# Mutations in a minibinder against a SpoU-type methyltransferase

The target is a tRNA/rRNA methyltransferase SpoU type domain-containing protein from the Patescibacteria group.

Target sequence: MVADISMKLNAQQLRKSKVGESKKKQQLIKRYPIVLALDNVLDTYNIGSFFRLADAISAQKVCLCGPVVTPPNIKIHRASIGTWKWTNWQHYPSTQDCLDQLKKEGYQLVACELNKNSQPYNKIKYKFPLAIIAGNESNGLSSTILKQVNHIAEIPMHGINKSLNVLVATSILAYQALSQLN

Starting minibinder sequence: HRRRELRAFLRALRFLLDMAQDMKRRSRRGEDDDDFDGGDDDDDDDADMQRFMQNLLQEAQQLLRQLQQQQ

Here is the predicted structure of the unmutated complex.
């Protein structure tokens, strides 16, 4: 609750800043060692919402992978409520290059996906630095990507429709991982 | 640890609900667009955002119901 008030005032100042000034200020923001890596996330409302999530969890960075829309973009701006301006992000035309860099930097890689090899998100022991890998809205993550991760995390669903929007699933996973950091 | 897990889940749901409400408010007012020298704002953008918001809310509600059935 107290953090919410402080973040609201700081966010208002950051939204009014020009992009270059916001990046200077973001170097002063304390961040958790969590990266959100987005593999071919195409919907601009999803992309903007991931920037909002990154801000909410104080993520280190958002990696936008593939031939995807990147900031600046009006739909990303609106869906993120401007949080893209003070969120670290990097575009990787190749998701493989992003994964290679994260491995080199020592990140535990956790894919957000439902398949025969996934395990419940709440049964995973998360290690930091952590990268959460979110996939394409329609196709999910390729087998090539999934073979490279340390864990494949699912959000258990008990109904007939077992799919979740990738932002919803990633949000639940991210907050679970953060609860273990403490 | 079940309490920590529940708190984390509820914080994620709170985030989703807050985000949906903020998007709805900004879609109607457009107040933050004065900082953004962006392109054309399509006439259908408000409807698309509302459908996106409704889908997120429905999924959050489904997850909450599922959690309540496990208790």
């Amino acid at each position: 609750m107290v953090a919410d008030i402080s973040m609201k005032l700081n966010a208002q100042q950051l939204r009014k800043s020009k992009v270059g000034e916001s990046k200077k200020k973001q170097q002063l923001i304390k961040r958790y060692p969590i990266v959100l890596a987005l593999d071919n996330v195409l919907d601009t409302y999803n992309i903007g919402s991931f920037f909002r999530l990154a801000d909410a969890i104080s993520a280190q960075k958002v990696c936008l992978c593939g031939p995807v829309v990147t900031p600046p973009n009006i739909k990303i701006h609106r869906a993120s409520i401007g949080t893209w301006k003070w969120t670290n992000w990097q575009h990787y035309p190749s998701t493989q290059d992003c994964l290679d860099q994260l491995k080199k930097e020592g990140y535990q890689l956790v894919a957000c996906e439902l398949n025969k090899n996934s395990q419940p998100y709440n049964k995973i022991k998360y290690k930091f630095p952590l990268a959460i890998i979110a996939g394409n809205e329609s196709n999910g993550l390729s087998s090539t990507i999934l073979k490279q991760v340390n864990h494949i995390a699912e959000i258990p669903m008990h109904g007939i429709n077992k799919s979740l929007n990738v932002l919803v699933a990633t949000s639940i996973l991210a907050y679970q991982a953060l609860s273990q950091l403490n | 640890h079940r309490r920590r897990e529940l708190r984390a889940f509820l914080r994620a749901l709170r985030f989703l609900l807050d985000m949906a409400q903020d998007m709805k408010r900004r879609s109607r007012r457009g107040e933050d667009d004065d900082d953004f020298d962006g392109g054309d704002d399509d006439d259908d953008d408000d409807a698309d955002m509302q459908r996106f918001m409704q889908n997120l809310l429905q999924e959050a509600q489904q997850l909450l119901r599922q959690l309540q059935q496990q208790q």

All structures and binding effects described here are model predictions, not experimental findings.

## Step 1: A12L, F15W, D34E

The binder mutations A12L, F15W and D34E are predicted to destabilize the complex severely, so the starting sequence remains the working design. In the binder's first helix, Ala12 rests against target Ile172 and Tyr175, while Phe15 sits among target Arg52, Leu53, Ala56, Ser171 and Tyr175. Loop residue Asp34 has no lasting contact. The variant cannot be placed reliably, so crowding by the enlarged helix residues is only an inference.

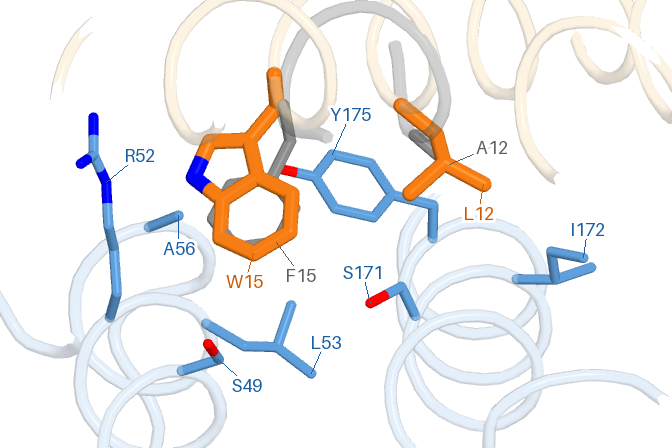
F15W and A12L near target Arg52, Leu53, Ile172 and Tyr175, with old side chains gray, new ones orange and target residues blue. The close-ups each come from a single predicted structure, whose polar contacts are dashed; some don't hold up in repeat predictions, and the text doesn't count them.

## Step 2: E5D, F15M, D45E

With E5D, F15M and D45E, predicted affinity is essentially unchanged, and the working design stays. Binder Met15 reaches only Ala56 and Tyr175 of the target residues around the former ring. Binder Asp5 gains a hydrogen bond to target Gln176, and Glu45, in the second helix, retains the salt bridge to target Arg78 while adding contact with Lys75. These gains may offset the thinner packing.

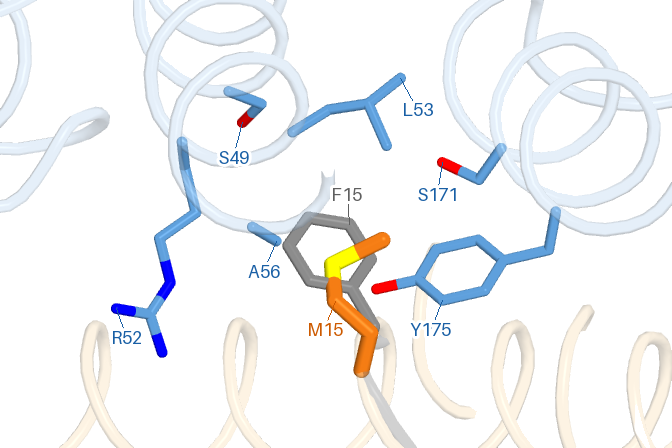
F15M with target Arg52, Leu53, Ala56 and Tyr175.

## Step 3: M19S, E59Q

M19S and E59Q leave the binder about as likely to bind, by the model, and are not kept. In the first helix, Met19 lies against target Ser49, Arg52 and Leu167, whereas serine only grazes Arg52. In the second, Gln59 reproduces the glutamate's packing with target Leu164, Asn165 and Val168 and its hydrogen bond to the Asn165 backbone. Neither the methionine's bulk nor the glutamate's charge appears essential.

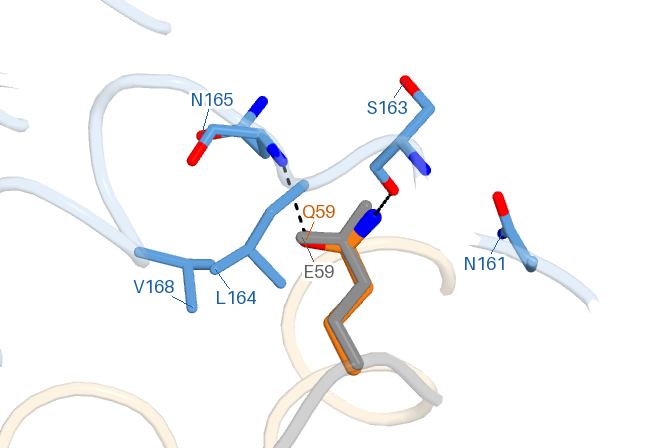
E59Q with target Leu164, Asn165 and Val168.

## Step 4: F15Y, M19F, D40E

Together, F15Y, M19F and D40E decrease predicted affinity and are set aside. Binder Tyr15 keeps the phenylalanine's neighbors and adds hydrogen bonds to the backbone of target Ser49 and Leu53. Binder Phe19 extends to target Ala79 and Ile81, while loop position 40 still only brushes target Ile74. These added contacts do not explain the decline, though burying a hydroxyl may cost more than its bonds return.

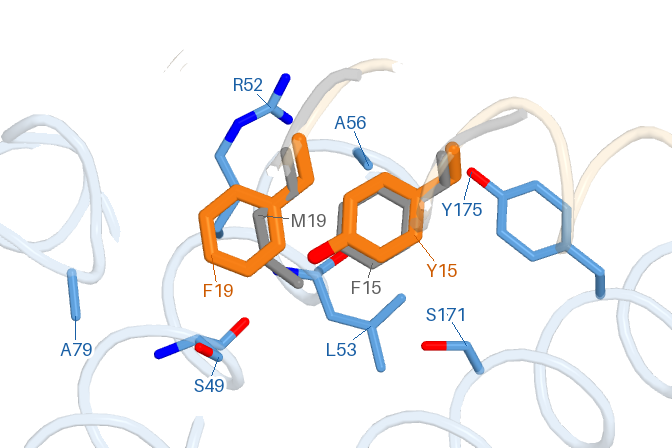
F15Y and M19F among target Ser49, Arg52, Leu53, Ala79 and Tyr175.

## Step 5: R4S, D22Q

The first-helix pair R4S and D22Q has little effect on predicted affinity, leaving the working design in place. Binder Ser4 gives up most of the arginine's contact with target Ser179. Binder Gln22 replaces a salt bridge to target Arg52 with a hydrogen bond and also touches Ile81, so a neutral polar partner seems adequate for this arginine.

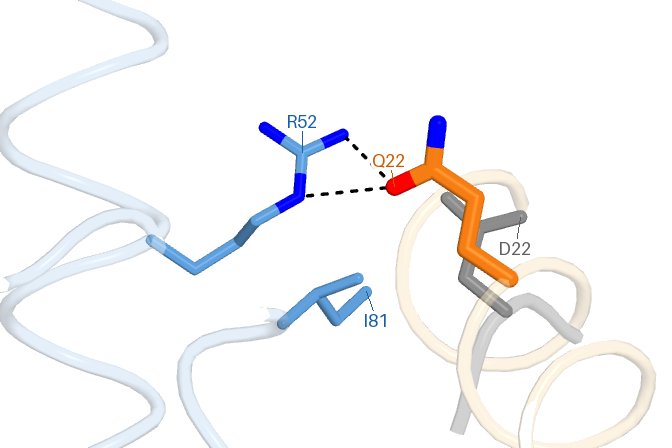
D22Q beside target Arg52 and Ile81.

## Step 6: F36Q, E59F

F36Q and E59F make the binder less likely to bind, by the model, and are dropped. The loop's Phe36 nestles among target Pro72, Asn73, Ile74, His77 and Trp84, a patch that glutamine fails to hold. Binder Phe59 adds contact with target Ile160, but its ring cannot hydrogen-bond to the Asn165 backbone. Either loss could account for the result.

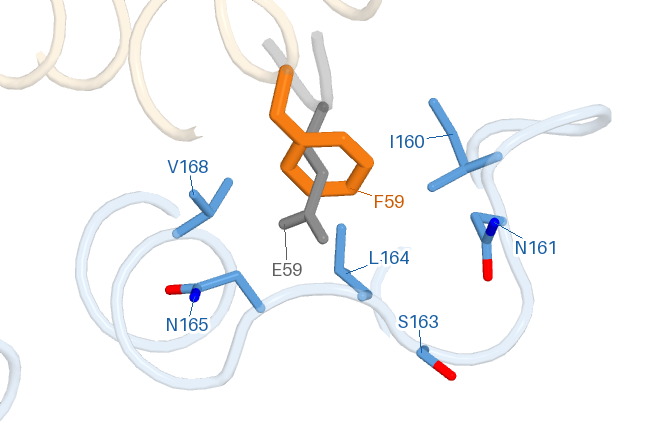
E59F with target Ile160, Leu164, Asn165 and Val168.

## Step 7: A12V, D35R, Q66E

Predicted affinity holds roughly level with A12V, D35R and Q66E, and none is adopted. Binder Val12 keeps target Ile172 and Tyr175 and adds Ser171, suggesting room for modest growth. Loop position 35 loses a marginal contact with target Lys85. Late in the second helix, Glu66 still engages target His158 but gives up the glutamine's contacts with Pro156 and Met157, which appear dispensable.

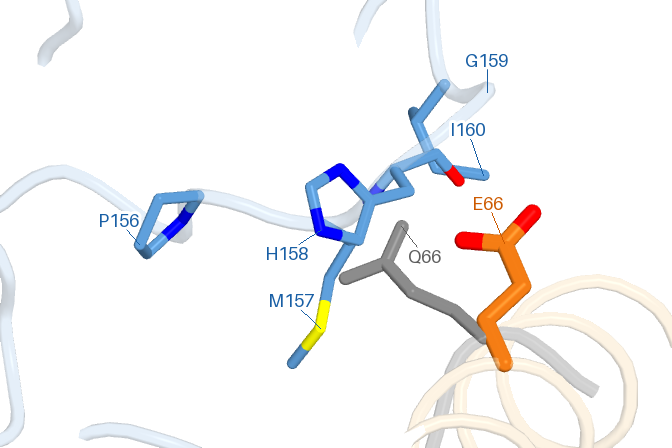
Q66E near target Pro156, Met157 and His158.

## Step 8: M23I, F36Y, L63W

Combining M23I, F36Y and L63W is predicted to destabilize the complex, so the working design stands. First-helix Ile23 touches target Ala79 as methionine does, but binder Tyr36 loses the phenylalanine's patch despite being aromatic. In the second helix, Leu63 fits against target Met157, Leu164 and Ile172, while tryptophan retains only Ile172. Both sites may be sensitive to shape, although their effects cannot be separated.

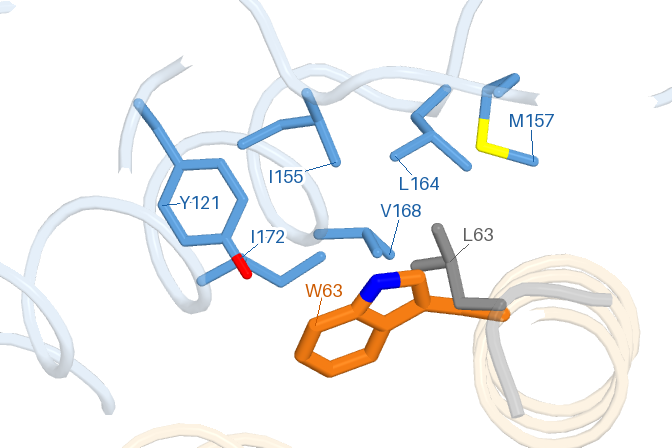
L63W with target Met157, Leu164 and Ile172.

## Step 9: R26L, D34Y, D35F

The loop mutations R26L, D34Y and D35F neither stabilize nor destabilize the predicted complex appreciably, and are not retained. Binder Leu26 keeps contact with target Ile81 and removes a positive charge near target Arg15. Binder Tyr34 meets target Lys85, and Phe35 meets Pro72, Asn73 and Ile74. Meanwhile binder Phe36 loses target Trp84 and binder Asp41 loses its salt bridge to target Arg78, so the loop may simply be trading contacts.

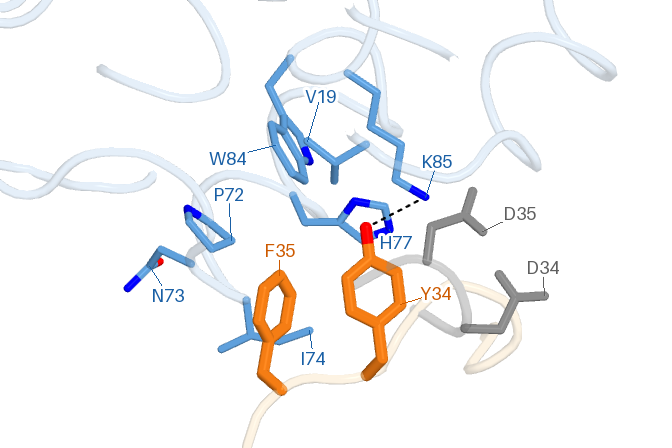
D35F and D34Y near target Pro72, Ile74 and Lys85, with the old binder laid onto the new pose.

## Step 10: F36G, M49W, L56Q

After F36G, M49W and L56Q, predicted affinity decreases, and the variant is discarded. Binder Gly36 has no side chain to offer the patch around target Trp84. In the second helix, Trp49 keeps target Tyr45 and adds Ser49, while Gln56 stays against target Asn165 and Val168 and hydrogen-bonds to the Asn165 backbone. Losing the loop's anchor is a plausible cause, though binder Asp48 and Glu59 also shed packing.

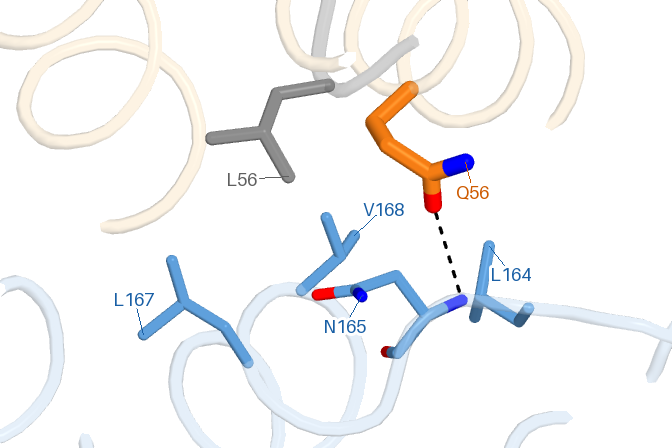
L56Q with target Asn165 and Val168.

## Step 11: L63D, Q70R

With L63D and Q70R, the binder is far less likely to bind, by the model, and the working design is unchanged. Binder Asp63 abandons the leucine's nonpolar target partners, where a carboxylate would be costly to bury. Near the binder's C-terminus, Arg70 loses the glutamine's hydrogen bond to target His158. Binder Glu59 also loses its bond to target Asn165, suggesting that this end of the helix loosens.

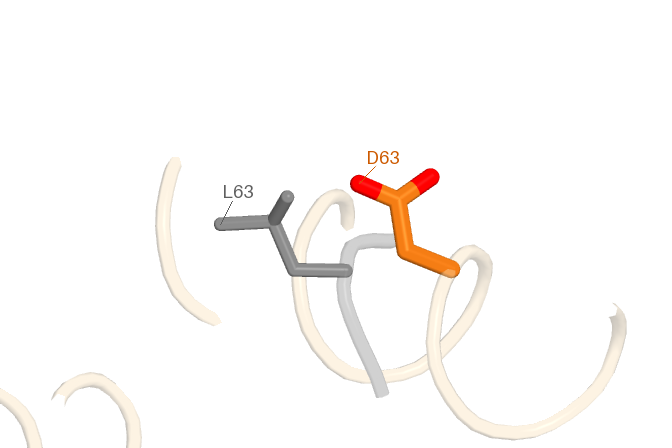
L63D, with the old binder laid onto the new pose and no target residue near enough to draw.

## Step 12: F9S, M19F, D35Y

F9S, M19F and D35Y produce no clear change in predicted affinity and are left behind. First-helix Ser9 exchanges packing with target Ile172 for a hydrogen bond to Tyr121, and loop Tyr35 reaches target Val19, Trp84 and Lys85. Binder Phe19 makes the same contacts as in step 4. Its tolerance here points toward F15Y as that step's liability, without isolating it.

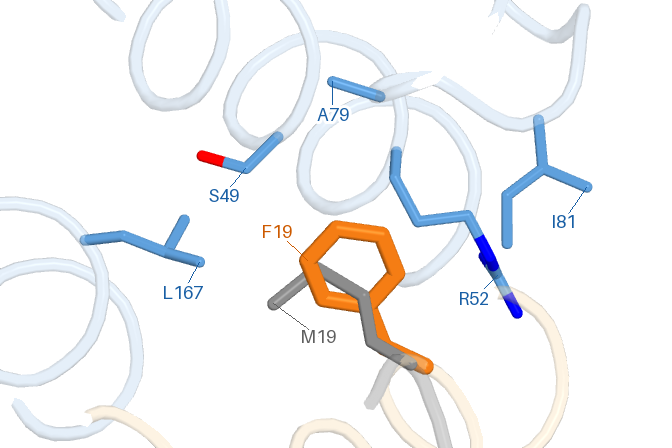
M19F among target Ser49, Arg52, Ala79, Ile81 and Leu167.

## Step 13: M19H, D41F

M19H and D41F are predicted to stabilize the complex, and this variant becomes the working design. Binder His19 gives up target Leu167 but both touches and hydrogen-bonds to Ser49 and Arg52, a pairing of bulk and polarity that neither serine nor phenylalanine achieves. In the loop, Phe41 trades the salt bridge to target Arg78 for packing against Ile74, Lys75 and Arg78, whose long side chains can support a ring. Either mutation, or both, may supply the gain.

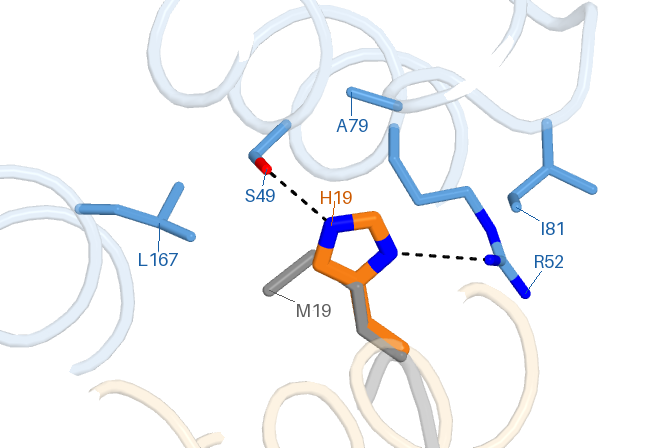
M19H beside target Ser49, Arg52 and Leu167.

## Step 14: A8Q, F52I, E59M

Adding A8Q, F52I and E59M sharply decreases predicted affinity, so the step 13 design stays. In that design, first-helix Ala8 touches target Tyr175, second-helix Phe52 lies against target Tyr45, Asn46 and Ser49, and binder Glu59 bonds to the target's Asn165 backbone. The variant has no dependable pose. Crowding at 8, the missing ring at 52 and the missing polar group at 59 are all possible causes.

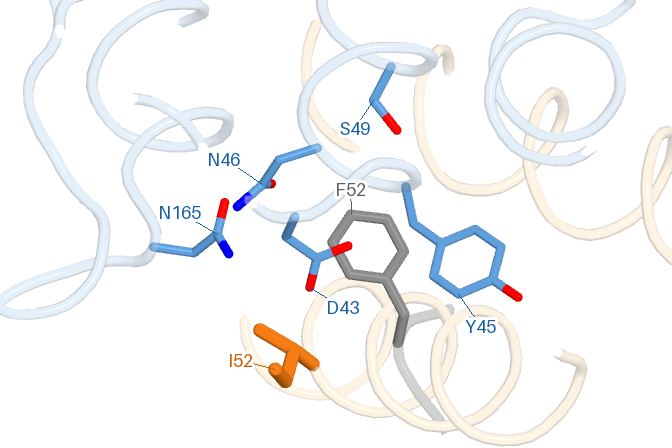
F52I near target Tyr45, Asn46 and Ser49, with the variant laid onto the earlier design's pose.

## Step 15: D45S, L63E

The mutations D45S and L63E are predicted to destabilize the complex and are not carried forward. Binder Asp45, which now forms a salt bridge with target Lys75 and a backbone hydrogen bond to target Tyr45, loses both as serine. Binder Glu63 leaves target Met157 and Leu164, and the pose shifts. As in step 11, an acid seems ill suited to that nonpolar surface.

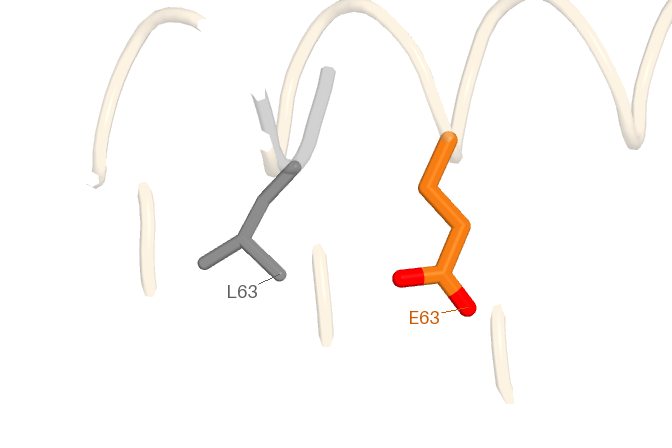
L63E, with the old binder laid onto the new pose and no target residue in drawing range.

## Step 16: M23A, R26Q, F52Y

Predicted affinity increases with M23A, R26Q and F52Y, and all three enter the working design. Binder Tyr52 keeps a ring against target Tyr45 and Asn46 and adds hydrogen bonds to Asn46 and Ser49. Binder Gln26 leaves target Ile81 to lie along Arg78 and bond to its backbone. Binder Ala23 touches target Ile81 instead of Ala79, which binder Met49 and Met53 now reach, perhaps using the vacated space. No variant separates these contributions.

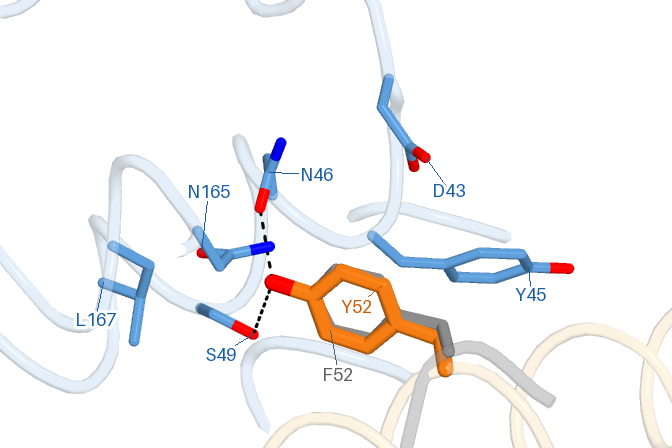
F52Y with target Tyr45, Asn46 and Ser49.

## Step 17: D33N, D34E, F36L

By the model, D33N, D34E and F36L make binding neither more nor less likely, so the working design is retained. Binder Asn33 loses a salt bridge to target Arg78, while Glu34 gains one to target Lys85. Binder Leu36 holds target Ile74, His77 and Trp84, and neighboring Asp37 picks up target Pro72. Position 36 therefore seems to need nonpolar bulk more than aromaticity.

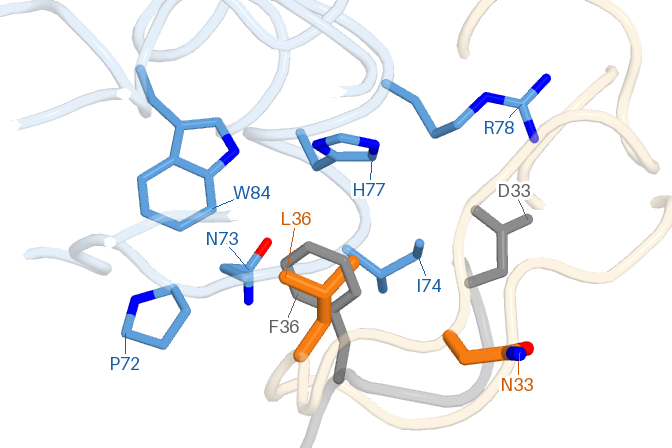
F36L and D33N near target Ile74, His77, Arg78 and Trp84.

## Step 18: E5D, D32G, D33N

E5D, D32G and D33N leave predicted affinity about where it is and are not adopted. Binder Asp5 keeps the hydrogen bond to target Asn122 and adds one to Gln176. In the loop, Gly32 loses faint contacts with target Arg15 and His77, and Asn33 again forfeits the Arg78 salt bridge, while binder Asp34 bonds to His77. The loop's acidic contacts appear largely interchangeable.

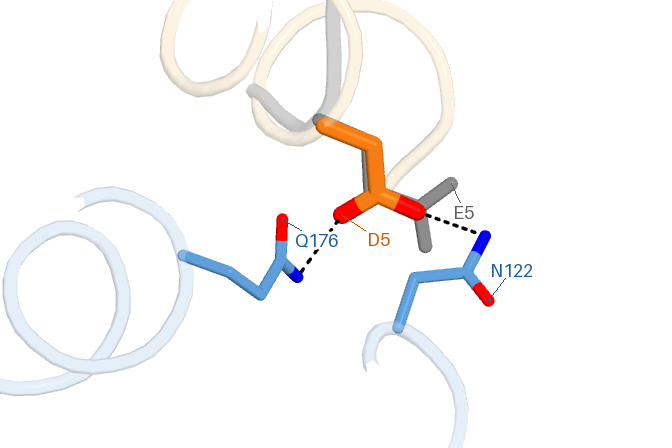
E5D with target Asn122 and Gln176.

## The final design and what the target favors

The best design overall comes from step 16 and carries M19H, M23A, R26Q, D41F and F52Y. It is more likely to bind than the starting sequence, by the model, and its interface is predicted with confidence.

Final sequence: HRRRELRAFLRALRFLLDHAQDAKRQSRRGEDDDDFDGGDFDDDDDADMQRYMQNLLQEAQQLLRQLQQQQ

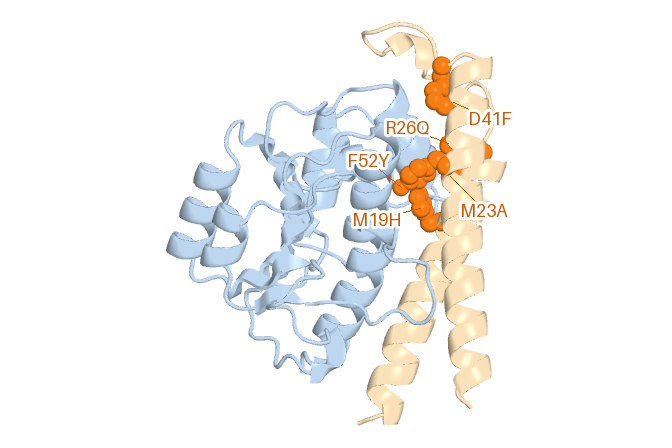
The final complex, with the target pale blue, the binder pale orange and side chains that differ from the start as orange spheres.

Because mutations come in groups, the preferences at single positions are inferences. On the binder's first helix, the predictions favor a small residue at 12 against target Ile172 and Tyr175, and phenylalanine or methionine at 15 by target Ala56. Around target Asn46, Ser49 and Arg52, they favor rings that also hydrogen-bond, namely binder His19 and Tyr52.

For the target surface from Pro72 to Trp84, the predictions favor phenylalanine or leucine at binder position 36, together with Ala23, Gln26 and Phe41. On the second helix, they favor an acid at 45 near target Lys75, glutamate or glutamine at 59 for the target's Asn165 backbone, and leucine at 63 against target Met157 and Leu164.

The changes to avoid are those seen only in variants with lower predicted affinity, chiefly leucine at 12, tryptophan or tyrosine at 15, glycine, glutamine or tyrosine at 36, isoleucine at 52, nonpolar residues at 59, and acids or tryptophan at 63. Altering loop positions 32 to 35 brings no predicted gain, even when it adds contacts.